Mutating a minibinder against a WXG100 family protein

A tryptophan lay near the middle of the site on this WXG100 family type VII secretion target, among mostly hydrophobic side chains presented by helices. The binder was a 63-residue design with two helices joined by a loop. All structures and changes in binding were computed, and nothing was measured at the bench.

Target sequence: MGNPDIQDLNSRAASLRSLADHIESLVDPPHTQSTQTMKTWAGPNADDVRGKLKSWRTKCSTVAKTLRVEAHKASQEAKDLQHPKK

Starting binder: MSLKELLKKLIKEFDKDYKEIKDILENPDKKDTYNKKDEKKLLKILKKEWNKTKKKIKKVIKQ

A model of the two together, with the target as the first chain:
Amino acid sequence: MGNPDIQDLNSRAASLRSLADHIESLVDPPHTQSTQTMKTWAGPNADDVRGKLKSWRTKCSTVAKTLRVEAHKASQEAKDLQHPKK
Amino acid sequence: MSLKELLKKLIKEFDKDYKEIKDILENPDKKDTYNKKDEKKLLKILKKEWNKTKKKIKKVIKQ
């Protein structure tokens, strides 16, 4: 039976990394639809929608970066618990 | 700001942004020349991706 704190920390780190990956790619399908499938779509609505998706990609990337920092902290804490000092 | 608060803020901001995009695409008073089928598909894709993401966020908040 493993140490519950270590198991909890590693599980949390995995969950945070999985979420970061998903959030970072979240707008890719709708952005592709708006820029590639609908590439002839032009005008103020097209500009506004594509701009909002581009802005949202930046927000998602920032959140994903924070999630990965937190995942690293949890993984490091689990590692520290596995490397006991006198 | 806590990670929980950051993720709750993300949900609130995206729900707002989704409503704005939906209003743009469903309000045809603009002169953009494009077809409704592809616009509806864009909304469907965006809603699908966001609903999946919200479920994952809520699971992390509960941890």

In the starting model, the binder's first helix ran along target V49, W56 and V63, and its second along target L19, H22, L26 and P30. The connecting loop met the target's turn around W41 and N45. Each mutant was made from the baseline, meaning the best design so far, and its mutations were carried forward only if it improved on that design.

1. L3V + Y34L left computed binding about the same. Valine kept the first helix's contacts with target L67 and E70. In the loop, leucine still lay against target M38 and W41 but could not make tyrosine's hydrogen bond to the backbone of target T37, so that bond appeared dispensable. The starting design remained the baseline.

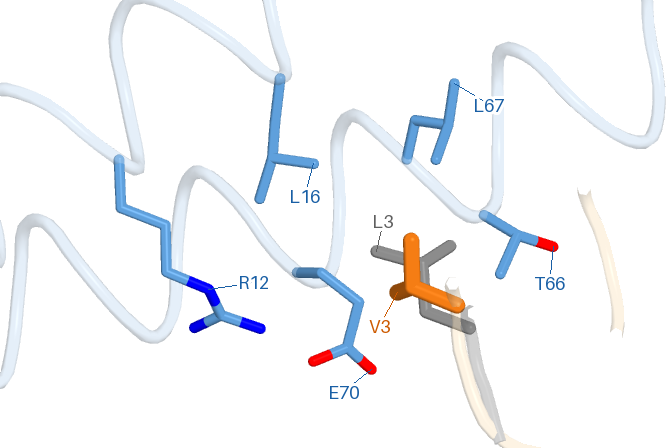
Binder L3V near target L16, L67 and E70, with the old side chain in gray, the new one in orange and target residues in blue. Dashes in these pictures mark polar contacts in a single prediction; the text goes by what most predictions agree on, which may be fewer bonds.

2. With L42K + Q63N, computed binding went down. Binder L42 had nestled among target P30, Q33, S34 and M38, whereas lysine only grazed target T37. At the binder's C-terminus, the shorter asparagine lost a hydrogen bond to target S15. A charge was probably a poor fit for leucine's largely nonpolar seat, although either mutation could have contributed.

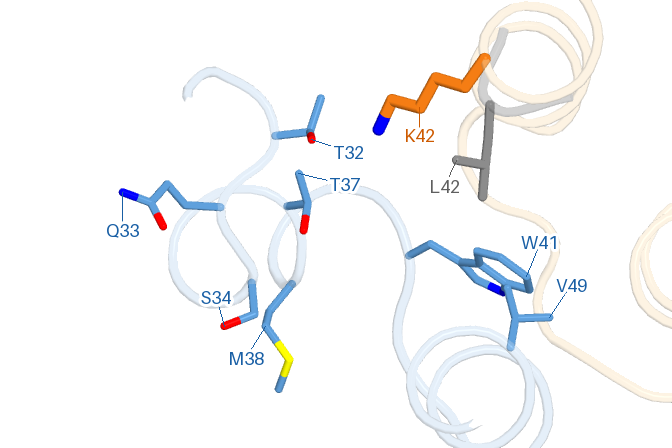
Binder L42K with target Q33, S34, T37 and M38.

3. D32E + E49S was favored by the calculation and became the baseline. In the loop, E32 kept a hydrogen bond to the backbone of target N45, lost the one to target A46 and added one to the N45 side chain. Binder E49 had rested on target P29, while the small serine hydrogen-bonded to the backbone of target L26. Binder F14 also gained contact with target K59 and C60. Removing a charged side chain beside a nonpolar surface may have let the helices settle better.

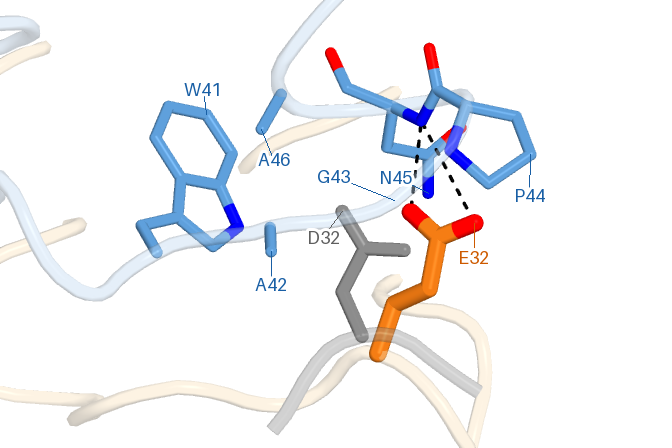
Binder D32E beside target G43, P44, N45 and A46.

4. Computed binding fell with S49E + W50Y. The restored glutamate returned to target P29, giving up the backbone bond to target L26. Binder W50 had covered target L26 and W56, but the smaller tyrosine hardly reached L26. The result fit a preference for serine at position 49, though the loss of the large ring could also explain it.

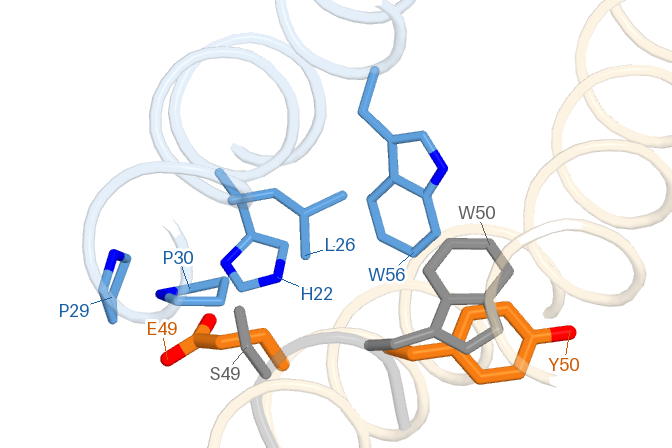
Binder S49E + W50Y with target L26, P29 and W56.

5. Y34P + K58E was disfavored by the calculation. Binder Y34 had spanned target M38, T40 and W41, of which proline retained only W41, and binder S49 lost its hydrogen bond. Position 58 had no lasting target contact with either side chain. Proline may have constrained the loop awkwardly, but an indirect effect of the charge reversal could not be excluded.

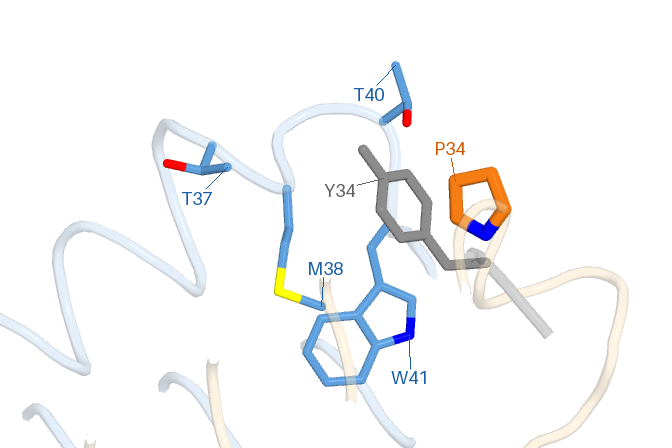
Binder Y34P next to target M38, T40 and W41.

6. E20R + I21V sent computed binding down. Arginine exchanged the salt bridge with target K52 for one with target D48. Valine, a carbon shorter than isoleucine, still touched target V49 but no longer reached target K52, and the hydrogen bond from binder S49 disappeared again. The new charge pair apparently did not make up for these losses.

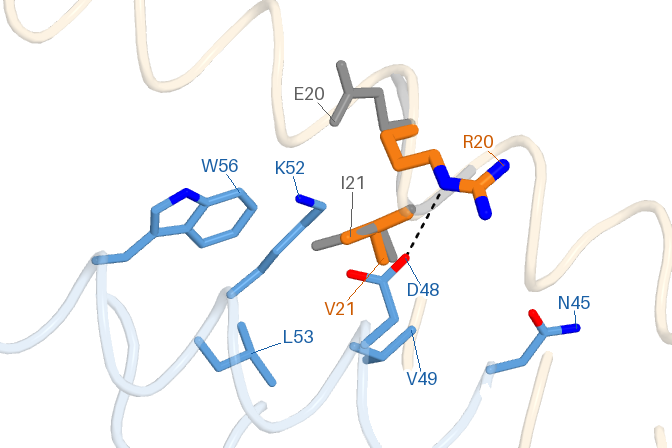
Binder E20R + I21V facing target D48, V49 and K52.

7. With L6F + K56R, computed binding went up, and this mutant became the baseline. Phenylalanine offered a broader nonpolar surface to target V63 and T66, the same residues leucine had touched. Arginine stayed against target H22 and added a hydrogen bond to it. Elsewhere, binder D17 regained a salt bridge with target K59 while losing a hydrogen bond to target W56, and binder I21 reached target L53. Either mutation could have helped.

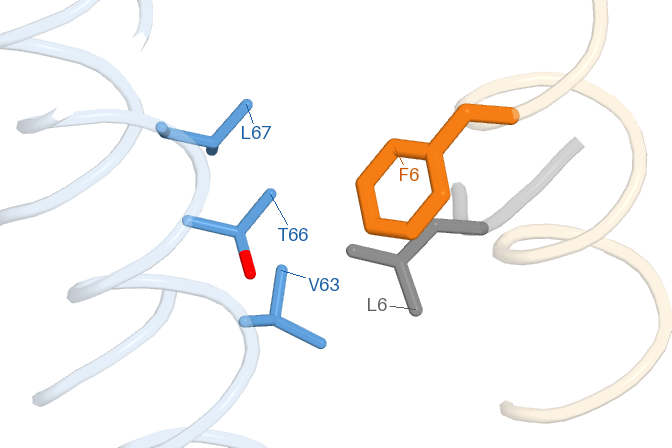
Binder L6F with target V63, T66 and L67.

8. L25I + Y34V made little difference to the prediction. Binder position 25 moved its contact from target W41 to V49, while valine at 34 kept target W41 and let go of M38 and T40. Proline had lost the same contacts in mutant 5, which suggested that their loss alone had not caused that decline.

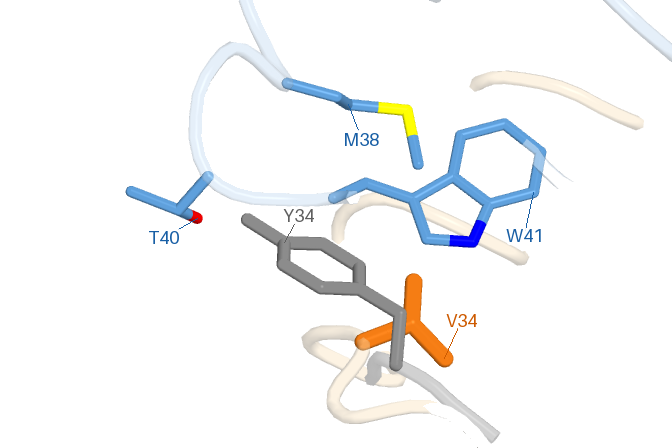
Binder Y34V near target M38, T40 and W41.

9. The calculation was indifferent to L3V + T53V. Binder position 3 shifted from target L16 to E70. Valine, similar in shape to threonine, sat against target I23 and L26 just as T53 had, so the hydroxyl seemed unnecessary on this hydrophobic patch.

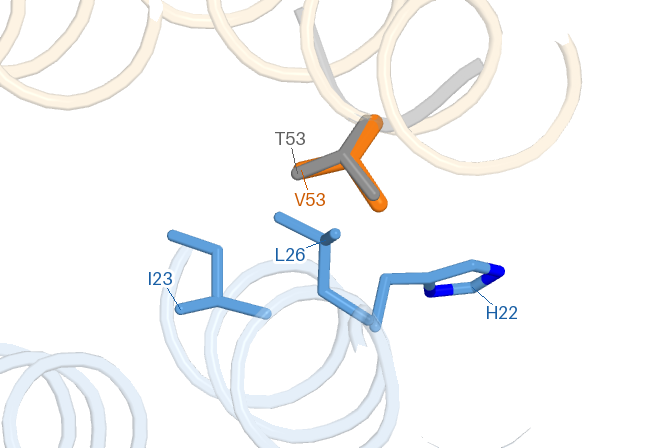
Binder T53V beside target H22, I23 and L26.

10. E32D + R56K, which restored two starting residues, held computed binding about level. Aspartate hydrogen-bonded to target W41 and to the backbone of target N45 and A46. Lysine touched target H22 without arginine's hydrogen bond. This mutant differed from the start only by L6F + E49S, so that pair appeared sufficient for most of the predicted gain. The baseline kept E32 and R56.

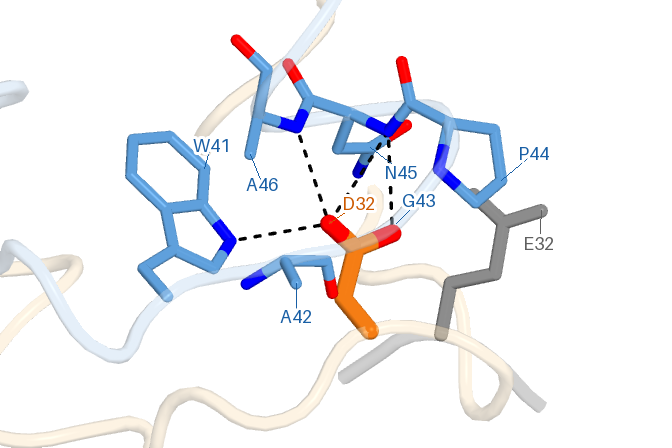
Binder E32D with target W41, N45 and A46.

11. L7W + F14I drove computed binding sharply down. Binder F14 had bridged the target's helices by touching L26, W56 and C60. Isoleucine gave up that packing, leaving a contact with target K59 and a hydrogen bond from its own backbone to target W56. Tryptophan at 7 reached target L16 and L67 as well as L19, but binder F6 came off target V63 and binder I21 off target V49. Losing the central ring, adding bulk at 7, or both may have unseated the first helix.

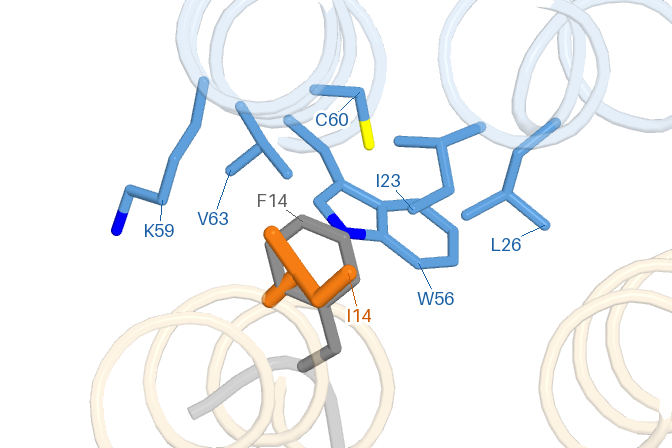
Binder F14I among target L26, W56, K59 and C60.

12. I24V + Y34V was neither favored nor disfavored by the calculation. Valine at 24 kept target N45, D48 and V49 and lost only K52, while valine at 34 again touched just target W41. This end of the interface seemed to tolerate smaller nonpolar side chains.

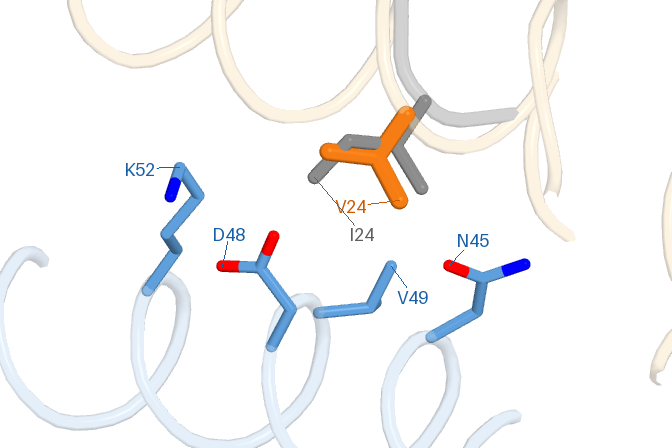
Binder I24V facing target N45, D48, V49 and K52.

13. After K9L + K41G, computed binding stayed about where it was. Binder position 9 made no persistent contact before or after, and K41 had only brushed target Q33 before glycine removed its side chain. Neither lysine appeared to contribute much to the interface.

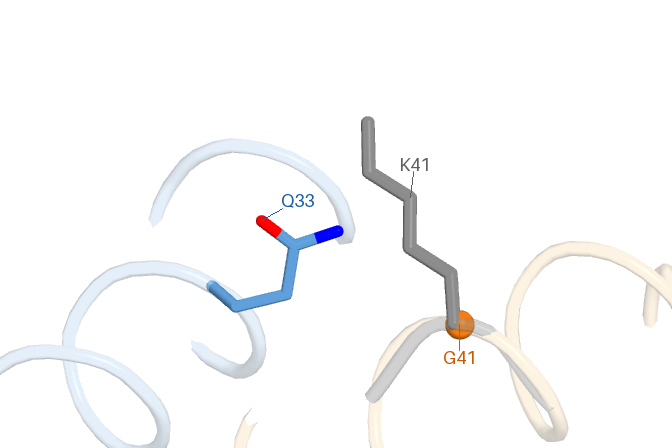
Binder K41G beside target Q33.

14. L10V + Y34L brought no appreciable change in computed binding. Valine still reached target V63, which binder F14 now touched too, perhaps making up for the shorter side chain. Leucine at 34 kept target M38 and W41, further evidence that an aromatic ring was optional there.

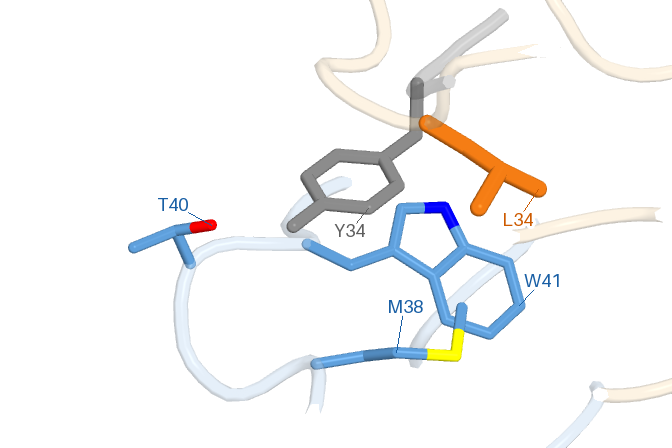
Binder Y34L with target M38, T40 and W41.

15. K41E + L42F came out about even with the baseline in the calculation. Position 41 remained at the fringe of target Q33 despite the reversed charge. Phenylalanine kept target P30, Q33 and S34 and traded target M38 and W41 for V49 and L53. Set beside the lysine of mutant 2, this suggested that the pocket accepted extra hydrophobic bulk more readily than charge.

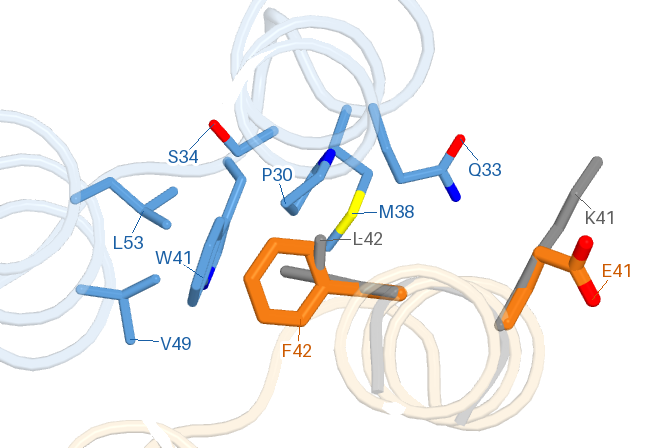
Binder K41E + L42F near target P30, Q33, M38, V49 and L53.

16. L7P + E32R lowered computed binding. Both positions lost steady contact, 7 with target L19 and 32 with target P44 and N45. Proline lacks the backbone NH that a helix uses for hydrogen bonding, and arginine cannot accept hydrogen bonds at the start of a target helix as a carboxylate can. Either was a plausible cause.

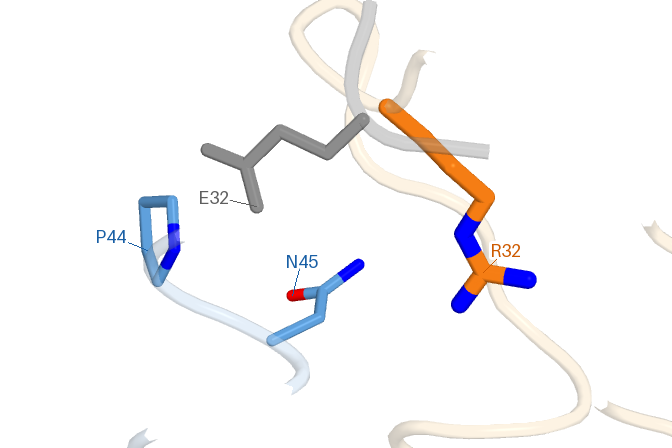
Binder E32R next to target P44 and N45.

17. F6S + R56Y was strongly disfavored by the calculation. The small, polar serine lost the packing against target V63 and T66, while tyrosine touched target H22 without a hydrogen bond. Binder S49 also lost its bond to target L26, and binder W50 its contact with target W56. Lysine had done without the H22 bond in mutant 10, so the missing ring at 6 or a poor fit of tyrosine at 56 was the likelier explanation.

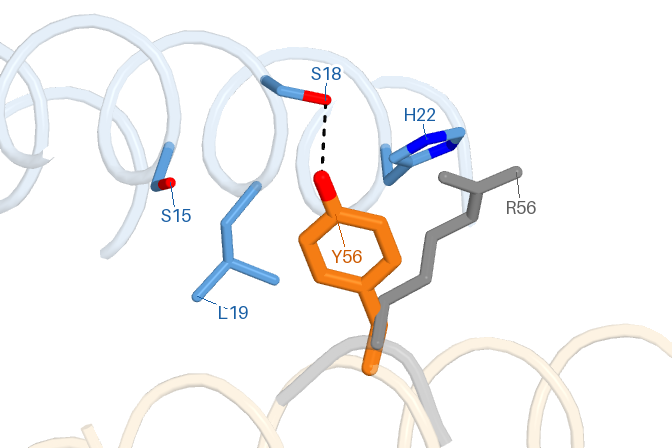
Binder R56Y with target S18, L19 and H22.

18. With L3I + E32L, computed binding was essentially unchanged. Isoleucine touched target E70 in place of L16. Leucine stayed against target P44 but made no hydrogen bonds to target N45, while binder E39 picked up one to target W41. The loop's bonds to N45 therefore seemed replaceable, and their loss alone was unlikely to explain mutant 16.

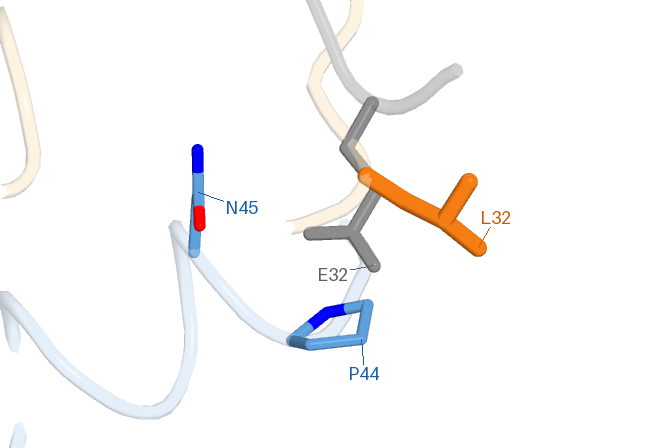
Binder E32L beside target P44 and N45.

The best design was mutant 7, which carried L6F + D32E + E49S + K56R. Its computed binding was far above that of the start, and its interface was predicted with confidence.

Final binder: MSLKEFLKKLIKEFDKDYKEIKDILENPDKKETYNKKDEKKLLKILKKSWNKTKKRIKKVIKQ

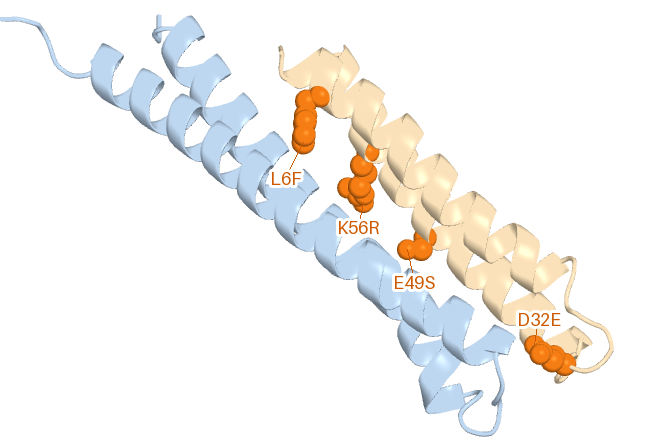
The final complex, with the target in pale blue, the binder in pale orange and the side chains changed by L6F + D32E + E49S + K56R as orange spheres.

Overall, the predictions favored a continuous hydrophobic face across both binder helices, although the paired mutations left each position's role an inference. On the first helix, this meant a large nonpolar residue at 6 against target V63 and T66, an aromatic ring at 14 against target L26, W56 and C60, and isoleucine at 21 against target V49 and L53. On the second, it meant leucine or phenylalanine at 42 near target P30, a small hydrogen-bond donor at 49 for the backbone of target L26, and tryptophan at 50 beside target W56.

The calculation allowed more freedom elsewhere in the binder: arginine or lysine at 56, aspartate, glutamate or leucine at 32, tyrosine, leucine or valine at 34, and conservative nonpolar replacements at 3, 10, 24, 25 and 53. It disfavored mutants that put serine at 6, shrank the side chains at 14, 21 or 50, placed charge at 42 or 49, or introduced proline at 7 or 34. Their partners in those mutants, notably tryptophan at 7, arginine at 20 or 32 and tyrosine at 56, remained suspect as well.